Q: The target is a secreted protein from Aspergillaceae, possibly a single domain of it: MYQLKQLALLSFMLLSVSATKDAKKTTVGIETTESSRGLDVVLDDCHDVEEDETFTISVRKYCRVFTGPMCTGRNTLLSPGDHSNDEPVPIESIYCHSKRPF

The starting binder is this nanobody, with each chain numbered sequentially: EVQLVESGGGVVQPGGSLRLSCAASGFTEDYIMMYWYRQAAGIERELIASISTSGSTKYADSVKGRFTISRDNSENTMYLQMNSLRAEDTGLYYCVKLDYDESDPSGSELVDHWGQGTLVTVSS

Computed backbone of the complex, before any changes:
Amino acid sequence: MYQLKQLALLSFMLLSVSATKDAKKTTVGIETTESSRGLDVVLDDCHDVEEDETFTISVRKYCRVFTGPMCTGRNTLLSPGDHSNDEPVPIESIYCHSKRPF
Amino acid sequence: EVQLVESGGGVVQPGGSLRLSCAASGFTEDYIMMYWYRQAAGIERELIASISTSGSTKYADSVKGRFTISRDNSENTMYLQMNSLRAEDTGLYYCVKLDYDESDPSGSELVDHWGQGTLVTVSS
Repeated sequence: MYQLKQLALLSFMLLSVSATKDAKKTTVGIETTESSRGLDVVLDDCHDVEEDETFTISVRKYCRVFTGPMCTGRNTLLSPGDHSNDEPVPIESIYCHSKRPF
Repeated sequence: EVQLVESGGGVVQPGGSLRLSCAASGFTEDYIMMYWYRQAAGIERELIASISTSGSTKYADSVKGRFTISRDNSENTMYLQMNSLRAEDTGLYYCVKLDYDESDPSGSELVDHWGQGTLVTVSS
């Protein structure tokens, strides 16, 4: 009787832990002429970006920005820090590395 | 040095299933993305599925719910399970690996490695 209650609680807690997202994330700052925002991205994963034209991208990890969706097209590696351009850059996706890529 | 070899293509009836395999040899244990593309005669290649290093998957609307991409890292093999096949799925299917360019020691450049393709024909 008591062990069944303990087992049921453990099973429920294990299911809760299994359903919890524990993927590591980083925040990417995206600035356009009209707005700036933070975008939380999962490391080692491809994240599409809604802003087509950006002037400043701020990263806390080594990240790559891509000209196409799903991390396709030309890419540029960004070191941690702020990356600004006088002309907007057409960015459709971003990939942030959990480990230094080189 | 990196070689991708697709297999599992063939002729199948509408509504049928096929499982494509992409075996990788040579080394890059680290990759950025892997993809399946397809190309029907006379049209541009279509990106149909992707899988990231973290294991996240995405699909083109044309195959969502019917195709499943997966990977077995212990065997260096990627798969595409294709169910409920239709005539419009006929084409040459390529696996593609987005990876670091080994000729660039700085680690800045990426390169796409393409297989030679496996033909899928869905007979009407």

A: All structures and effects on binding here are computed estimates, untested by experiment.

Q: What does p.Gly107Ala do in the binder's CDR3?

A: Gly107 hydrogen-bonds through its backbone to target Arg64. The mutation is predicted to be neutral and is not kept. Alanine retains that bond and adds packing against target Pro101 and Phe102, which apparently contributes little.

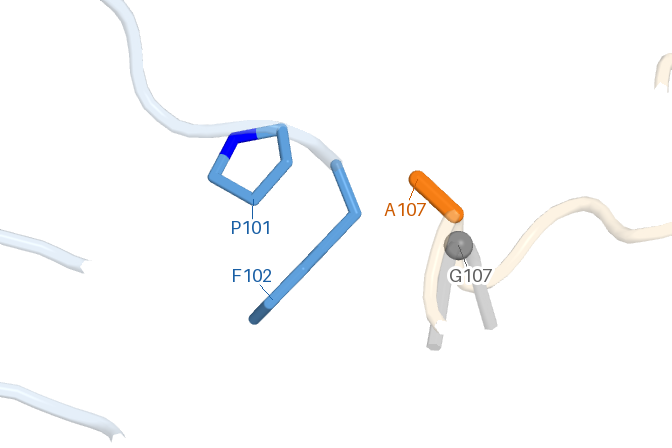
The p.Gly107Ala site, with the old residue in gray, the new in orange, and target Pro101 and Phe102 in blue. These views use one predicted model apiece and draw its polar contacts as dashes; some don't hold up in repeat predictions, and the text doesn't count them.

Q: And p.Lys58Gly, in CDR2?

A: Lys58 hydrogen-bonds to the backbone of target Cys46 and rests against target Met70. Predicted binding is essentially unchanged, and lysine stays. Glycine only grazes Met70, suggesting that the lysine's contacts are dispensable.

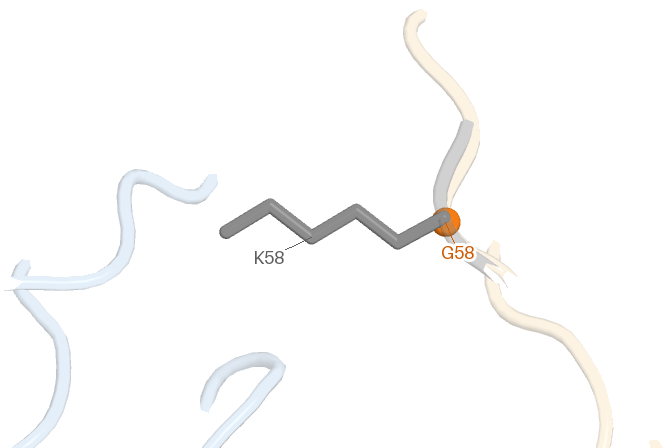
The p.Lys58Gly site, with the old binder laid onto the new pose and no target residue near enough to draw.

Q: How does p.Leu98Asp fare?

A: Leu98, in CDR3, lies against target Phe66. The predicted effect is strongly negative, so the variant is dropped. It has no reliable modeled placement, but burying a carboxylate beside an aromatic ring would plausibly cost both hydration and hydrophobic contact.

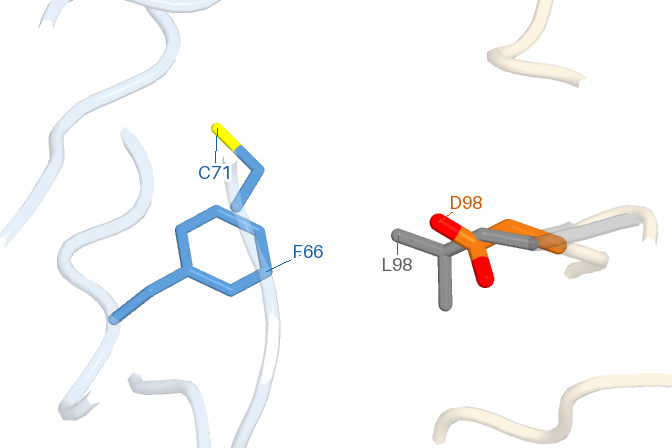
The p.Leu98Asp variant laid onto the earlier pose, with target Phe66 and Cys71.

Q: What about p.Ser108Ala?

A: Ser108, also in CDR3, makes a backbone hydrogen bond to target Arg64. There is no clear predicted gain or loss, and serine remains. Alanine makes the same bond, so the hydroxyl seems unnecessary.

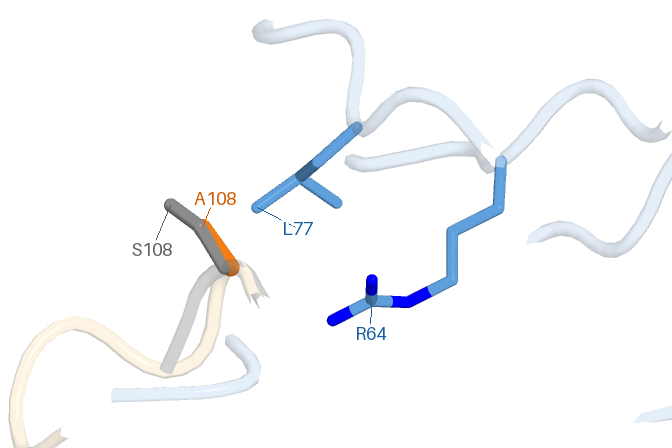
The p.Ser108Ala site with target Arg64 and Leu77.

Q: And removing that side chain with p.Ser108Gly?

A: Starting from the same serine and its bond to target Arg64, this is also predicted to be neutral and is not adopted. Gly108 keeps the bond, while binder Gly107 loses its own and binder Met33 gains contact with target Tyr95. These shifts may be minor or may offset each other.

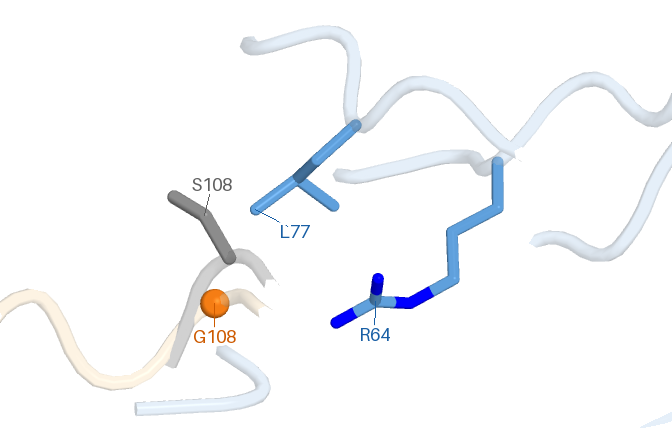
The p.Ser108Gly site with target Arg64 and Leu77.

Q: What happens when p.Met33Val and p.Leu110Asp come together?

A: Met33 in CDR1 touches target Cys46, and Leu110 in CDR3 sits against target Arg64, Phe66 and Asn75. The pair brings a large predicted loss and is discarded. The complex cannot be modeled with confidence. Shortening one hydrophobic side chain and giving another a charge could each disrupt packing, and their effects cannot be separated.

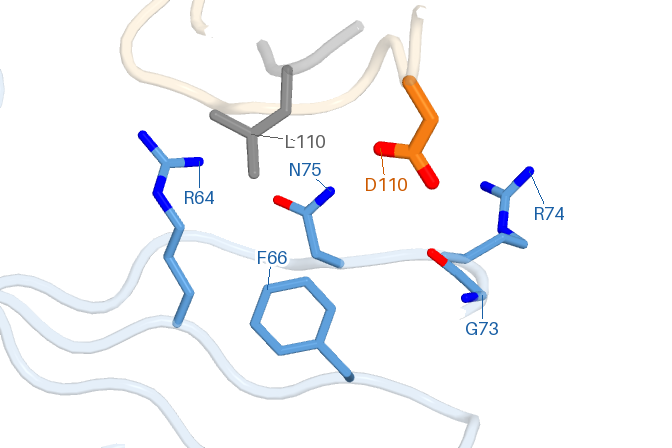
The p.Leu110Asp site laid onto the earlier pose, with target Arg64, Phe66, Gly73, Arg74 and Asn75.

Q: What does p.Leu110Tyr do by itself?

A: It replaces that same leucine against target Arg64, Phe66 and Asn75. This is predicted to be strongly deleterious, so leucine stays. No dependable binding arrangement emerges, but the site may be too tight for a larger, rigid ring with a polar tip.

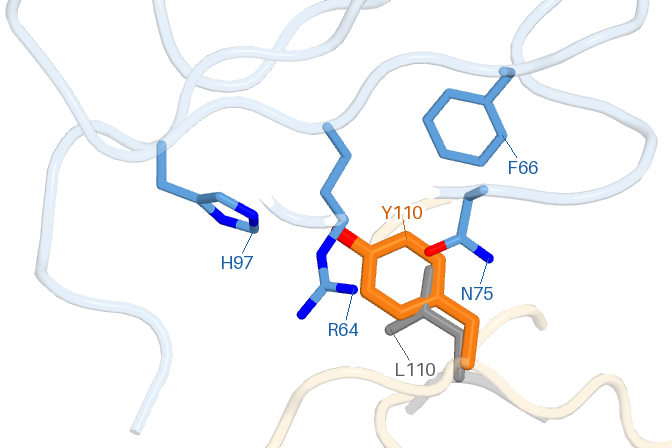
The p.Leu110Tyr variant laid onto the earlier pose, with target Arg64, Phe66, Asn75 and His97.

Q: How about p.Ser56Gly, in CDR2?

A: Ser56 hydrogen-bonds to target Asp45. The predicted effect is strongly positive, making this the best design so far. Glycine gives up the bond and only brushes Asp45, but binder Ser52 gains a hydrogen bond to the backbone of target Asp44, and binder Met33 now meets target Tyr95. Glycine's backbone freedom may let CDR2 settle more comfortably against this acidic loop.

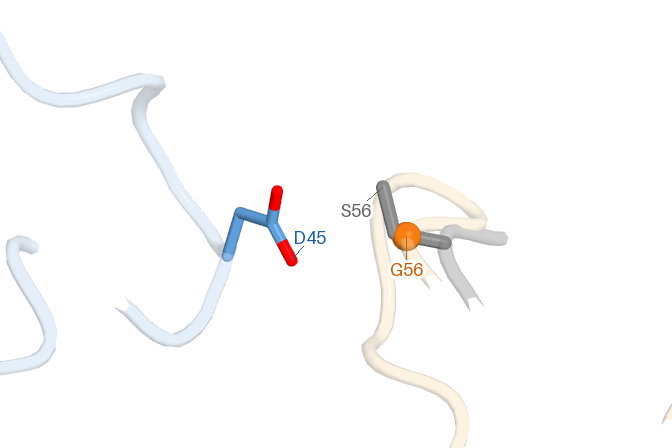
The p.Ser56Gly site with target Asp45.

Q: With Gly56 carried forward, what does p.Gly107Trp do?

A: Gly107 has its backbone bond to target Arg64. The mutation is predicted to be neutral and is left out. Tryptophan preserves the bond without adding steady packing. As with alanine, the backbone seems to matter more here than the side chain.

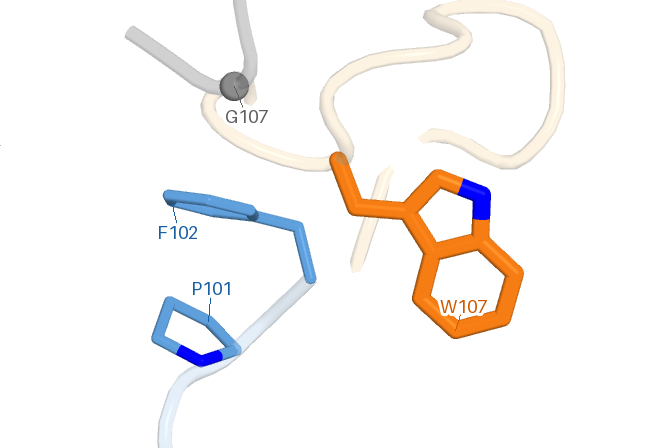
The p.Gly107Trp site with target Pro101 and Phe102.

Q: And p.Leu98Trp?

A: This replaces the leucine beside target Phe66. A large predicted loss follows, and leucine is retained. Tryptophan only skims target Gly73 and Asn75, while binder Leu110 loses its contact with Phe66. The bulky ring probably disturbs its neighbor's fit. Together with the aspartate variant, this suggests that position 98 suits a nonpolar residue of moderate size.

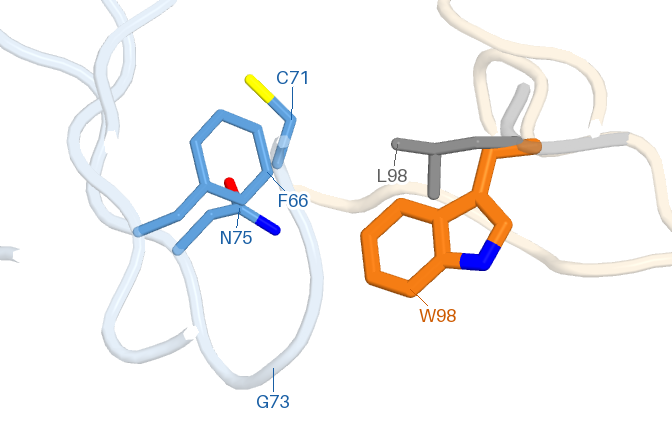
The p.Leu98Trp site with target Phe66, Cys71, Gly73 and Asn75.

Q: How does p.Ser108Ala behave in the Gly56 background?

A: Ser108 still bonds through its backbone to target Arg64. Again the predicted effect is negligible, and serine stays. Alanine maintains the bond, as expected for a main-chain interaction.

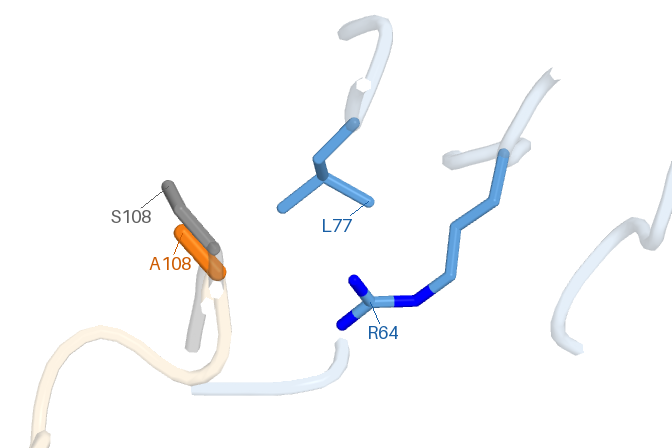
The p.Ser108Ala mutation beside target Arg64 and Leu77.

Q: What comes of pairing p.Thr53Arg with p.Glu102Pro?

A: Thr53 in CDR2 hydrogen-bonds to target Tyr95, whereas Glu102 in CDR3 has no consistent target contact. The pair is predicted to be beneficial, and both join the best design so far. Arg53 trades the Tyr95 bond for packing against target Asp44, where its positive charge may be welcome. Binder Pro102 makes no steady contact either, though it could stiffen CDR3. This variant cannot show which mutation is responsible.

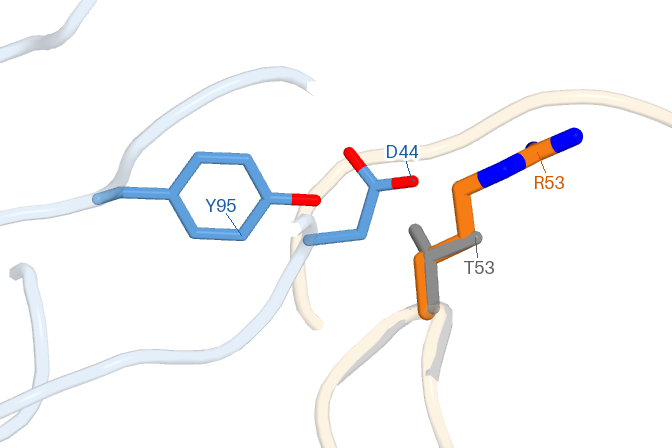
The p.Thr53Arg site with target Asp44 and Tyr95.

Q: What about p.Ile32Tyr, in CDR1?

A: Ile32 leans on target Tyr95. The predicted effect is strongly negative, and the mutation is rejected. Tyrosine contacts target Arg64, Tyr95 and His97, hydrogen-bonding to the arginine and histidine, while binder Tyr100 loses both its bond and its packing with His97. The added ring may crowd this patch, at a cost that its new contacts do not repay.

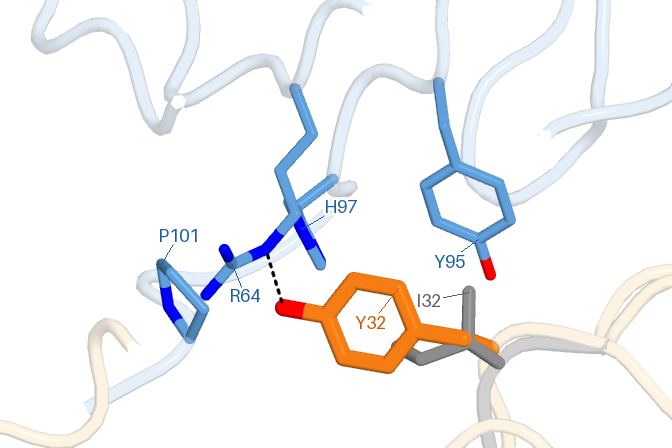
The p.Ile32Tyr site with target Arg64, Tyr95, His97 and Pro101.

Q: And p.Ile32Pro together with p.Pro105Ala?

A: Ile32 has that contact with target Tyr95, and Pro105 in CDR3 lightly touches target Phe102. The combination is predicted to be strongly deleterious and is dropped. Its placement on the target is uncertain. Proline might distort CDR1, or removing a proline might loosen CDR3, and neither change is isolated.

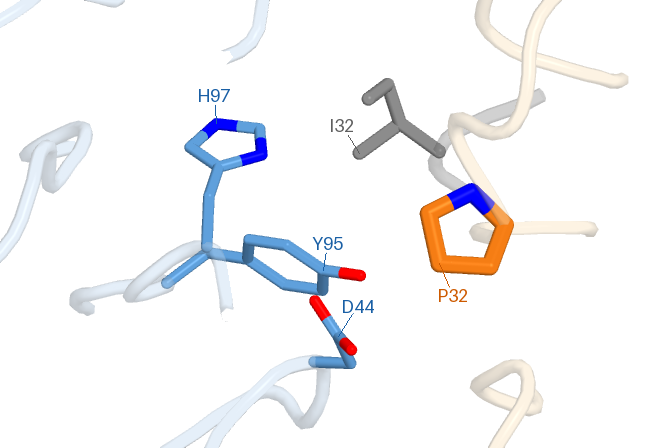
The p.Ile32Pro site with target Asp44, Tyr95 and His97.

Q: What does p.Arg53Ser do?

A: Arg53 lies against target Asp44. The change is predicted to be neutral, so arginine remains. Serine hydrogen-bonds to the Asp44 backbone and to target Tyr95, perhaps compensating for the lost packing. A positive charge therefore seems unnecessary here, though that does not establish binder Pro102 as the source of the earlier gain.

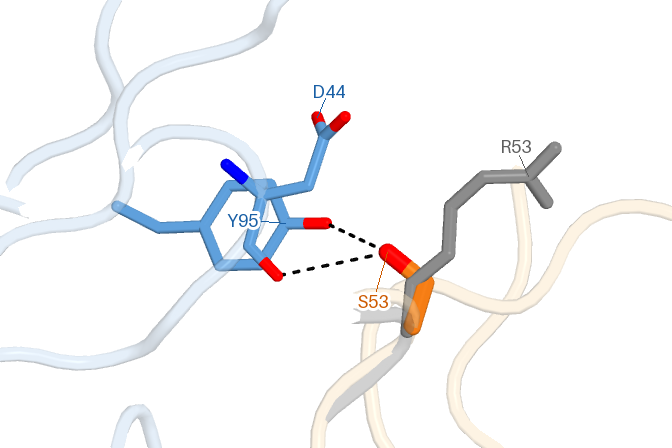
The p.Arg53Ser site with target Asp44 and Tyr95.

Q: How do p.Ser54His and p.Ser106Tyr fare together?

A: Ser54 in CDR2 nestles against target Asp44, with a backbone-to-backbone hydrogen bond and a side-chain bond to that residue's backbone. Ser106 in CDR3 just reaches target Phe102. The result is a predicted loss, and both serines stay. His54 keeps the main-chain bond and contacts target Ala23, Val42, Asp44 and Asp45, but lacks the side-chain bond. Tyr106 still only grazes Phe102. Losing the small hydroxyl at 54 is a plausible cause, although Tyr106 may contribute.

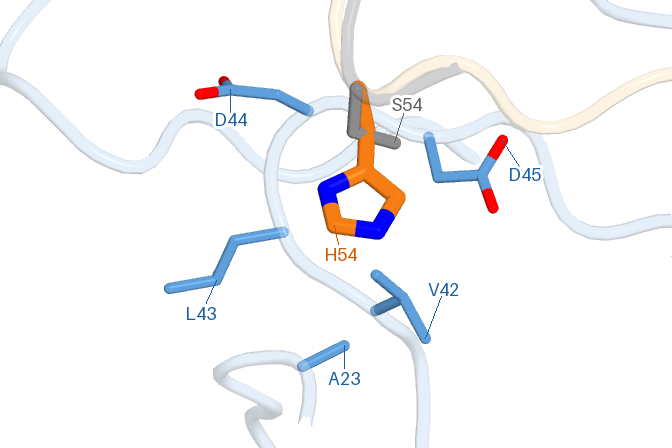
The p.Ser54His site with target Ala23, Val42, Leu43, Asp44 and Asp45.

Q: And p.Tyr100Val, in CDR3?

A: Tyr100 hydrogen-bonds to target His97 and packs against both it and target Pro101. There is a predicted gain, and this variant becomes the best design so far. Valine keeps only the Pro101 contact, and binder Leu98 no longer packs against target Phe66. The contacts do not explain the improvement, although a smaller side chain might relieve strain.

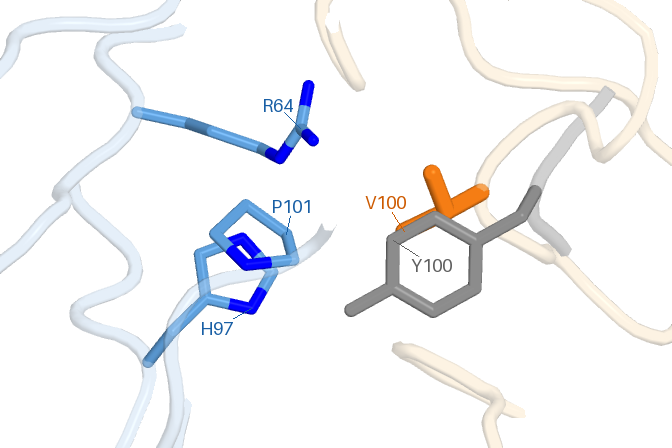
The p.Tyr100Val site with target Arg64, His97 and Pro101.

Q: Which design comes out best overall?

A: The one carrying p.Thr53Arg, p.Ser56Gly, p.Tyr100Val and p.Glu102Pro. It shows a large predicted gain over the start, and its interface is modeled with confidence. Its sequence is: EVQLVESGGGVVQPGGSLRLSCAASGFTEDYIMMYWYRQAAGIERELIASISRSGGTKYADSVKGRFTISRDNSENTMYLQMNSLRAEDTGLYYCVKLDVDPSDPSGSELVDHWGQGTLVTVSS

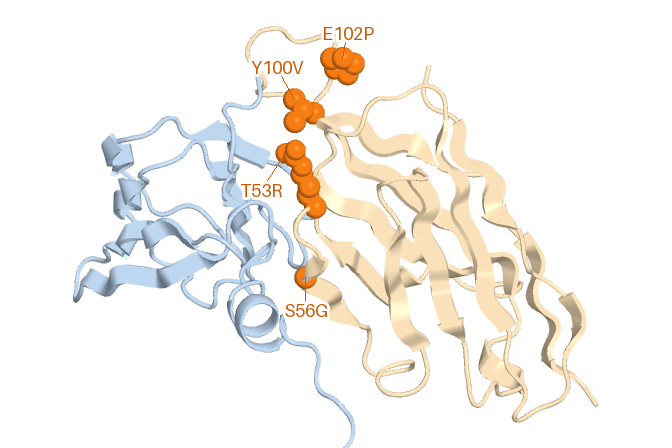
The whole final complex, with the target in pale blue, the binder in pale orange and the side chains that differ from the start as orange spheres.

Q: What does this target want from a binder?

A: At the target's acidic Asp44 and Asp45 loop, the predictions favor a close-fitting CDR2, with small hydrogen-bonding serines at 52 and 54 and glycine at 56. Position 53 accepts arginine or serine.

Around the target's strand residues Arg64, Phe66, Asn75 and Tyr95, they favor medium-sized aliphatic side chains: binder Ile32, Leu98 and Leu110. The evidence for Leu98 predates Val100, which is preferred to tyrosine beside target Pro101. Binder Met33 rests against target Cys46 and Tyr95, binder Tyr35 bonds to the backbone of target Met70 and Cys71, and framework Leu47 touches Met70, but no variant tests any of these alone.

Binder positions 107 and 108 reach target Arg64 through their backbones and tolerate the substitutions tried, and Lys58 appears dispensable. The predictions argue against large aromatics at 32, 98 and 110 and aspartate at 98. Proline at 32, histidine at 54 and aspartate at 110 are also suspect, though each appears only in a pair. Overall, they favor side chains that fit the available space over those that simply add contacts.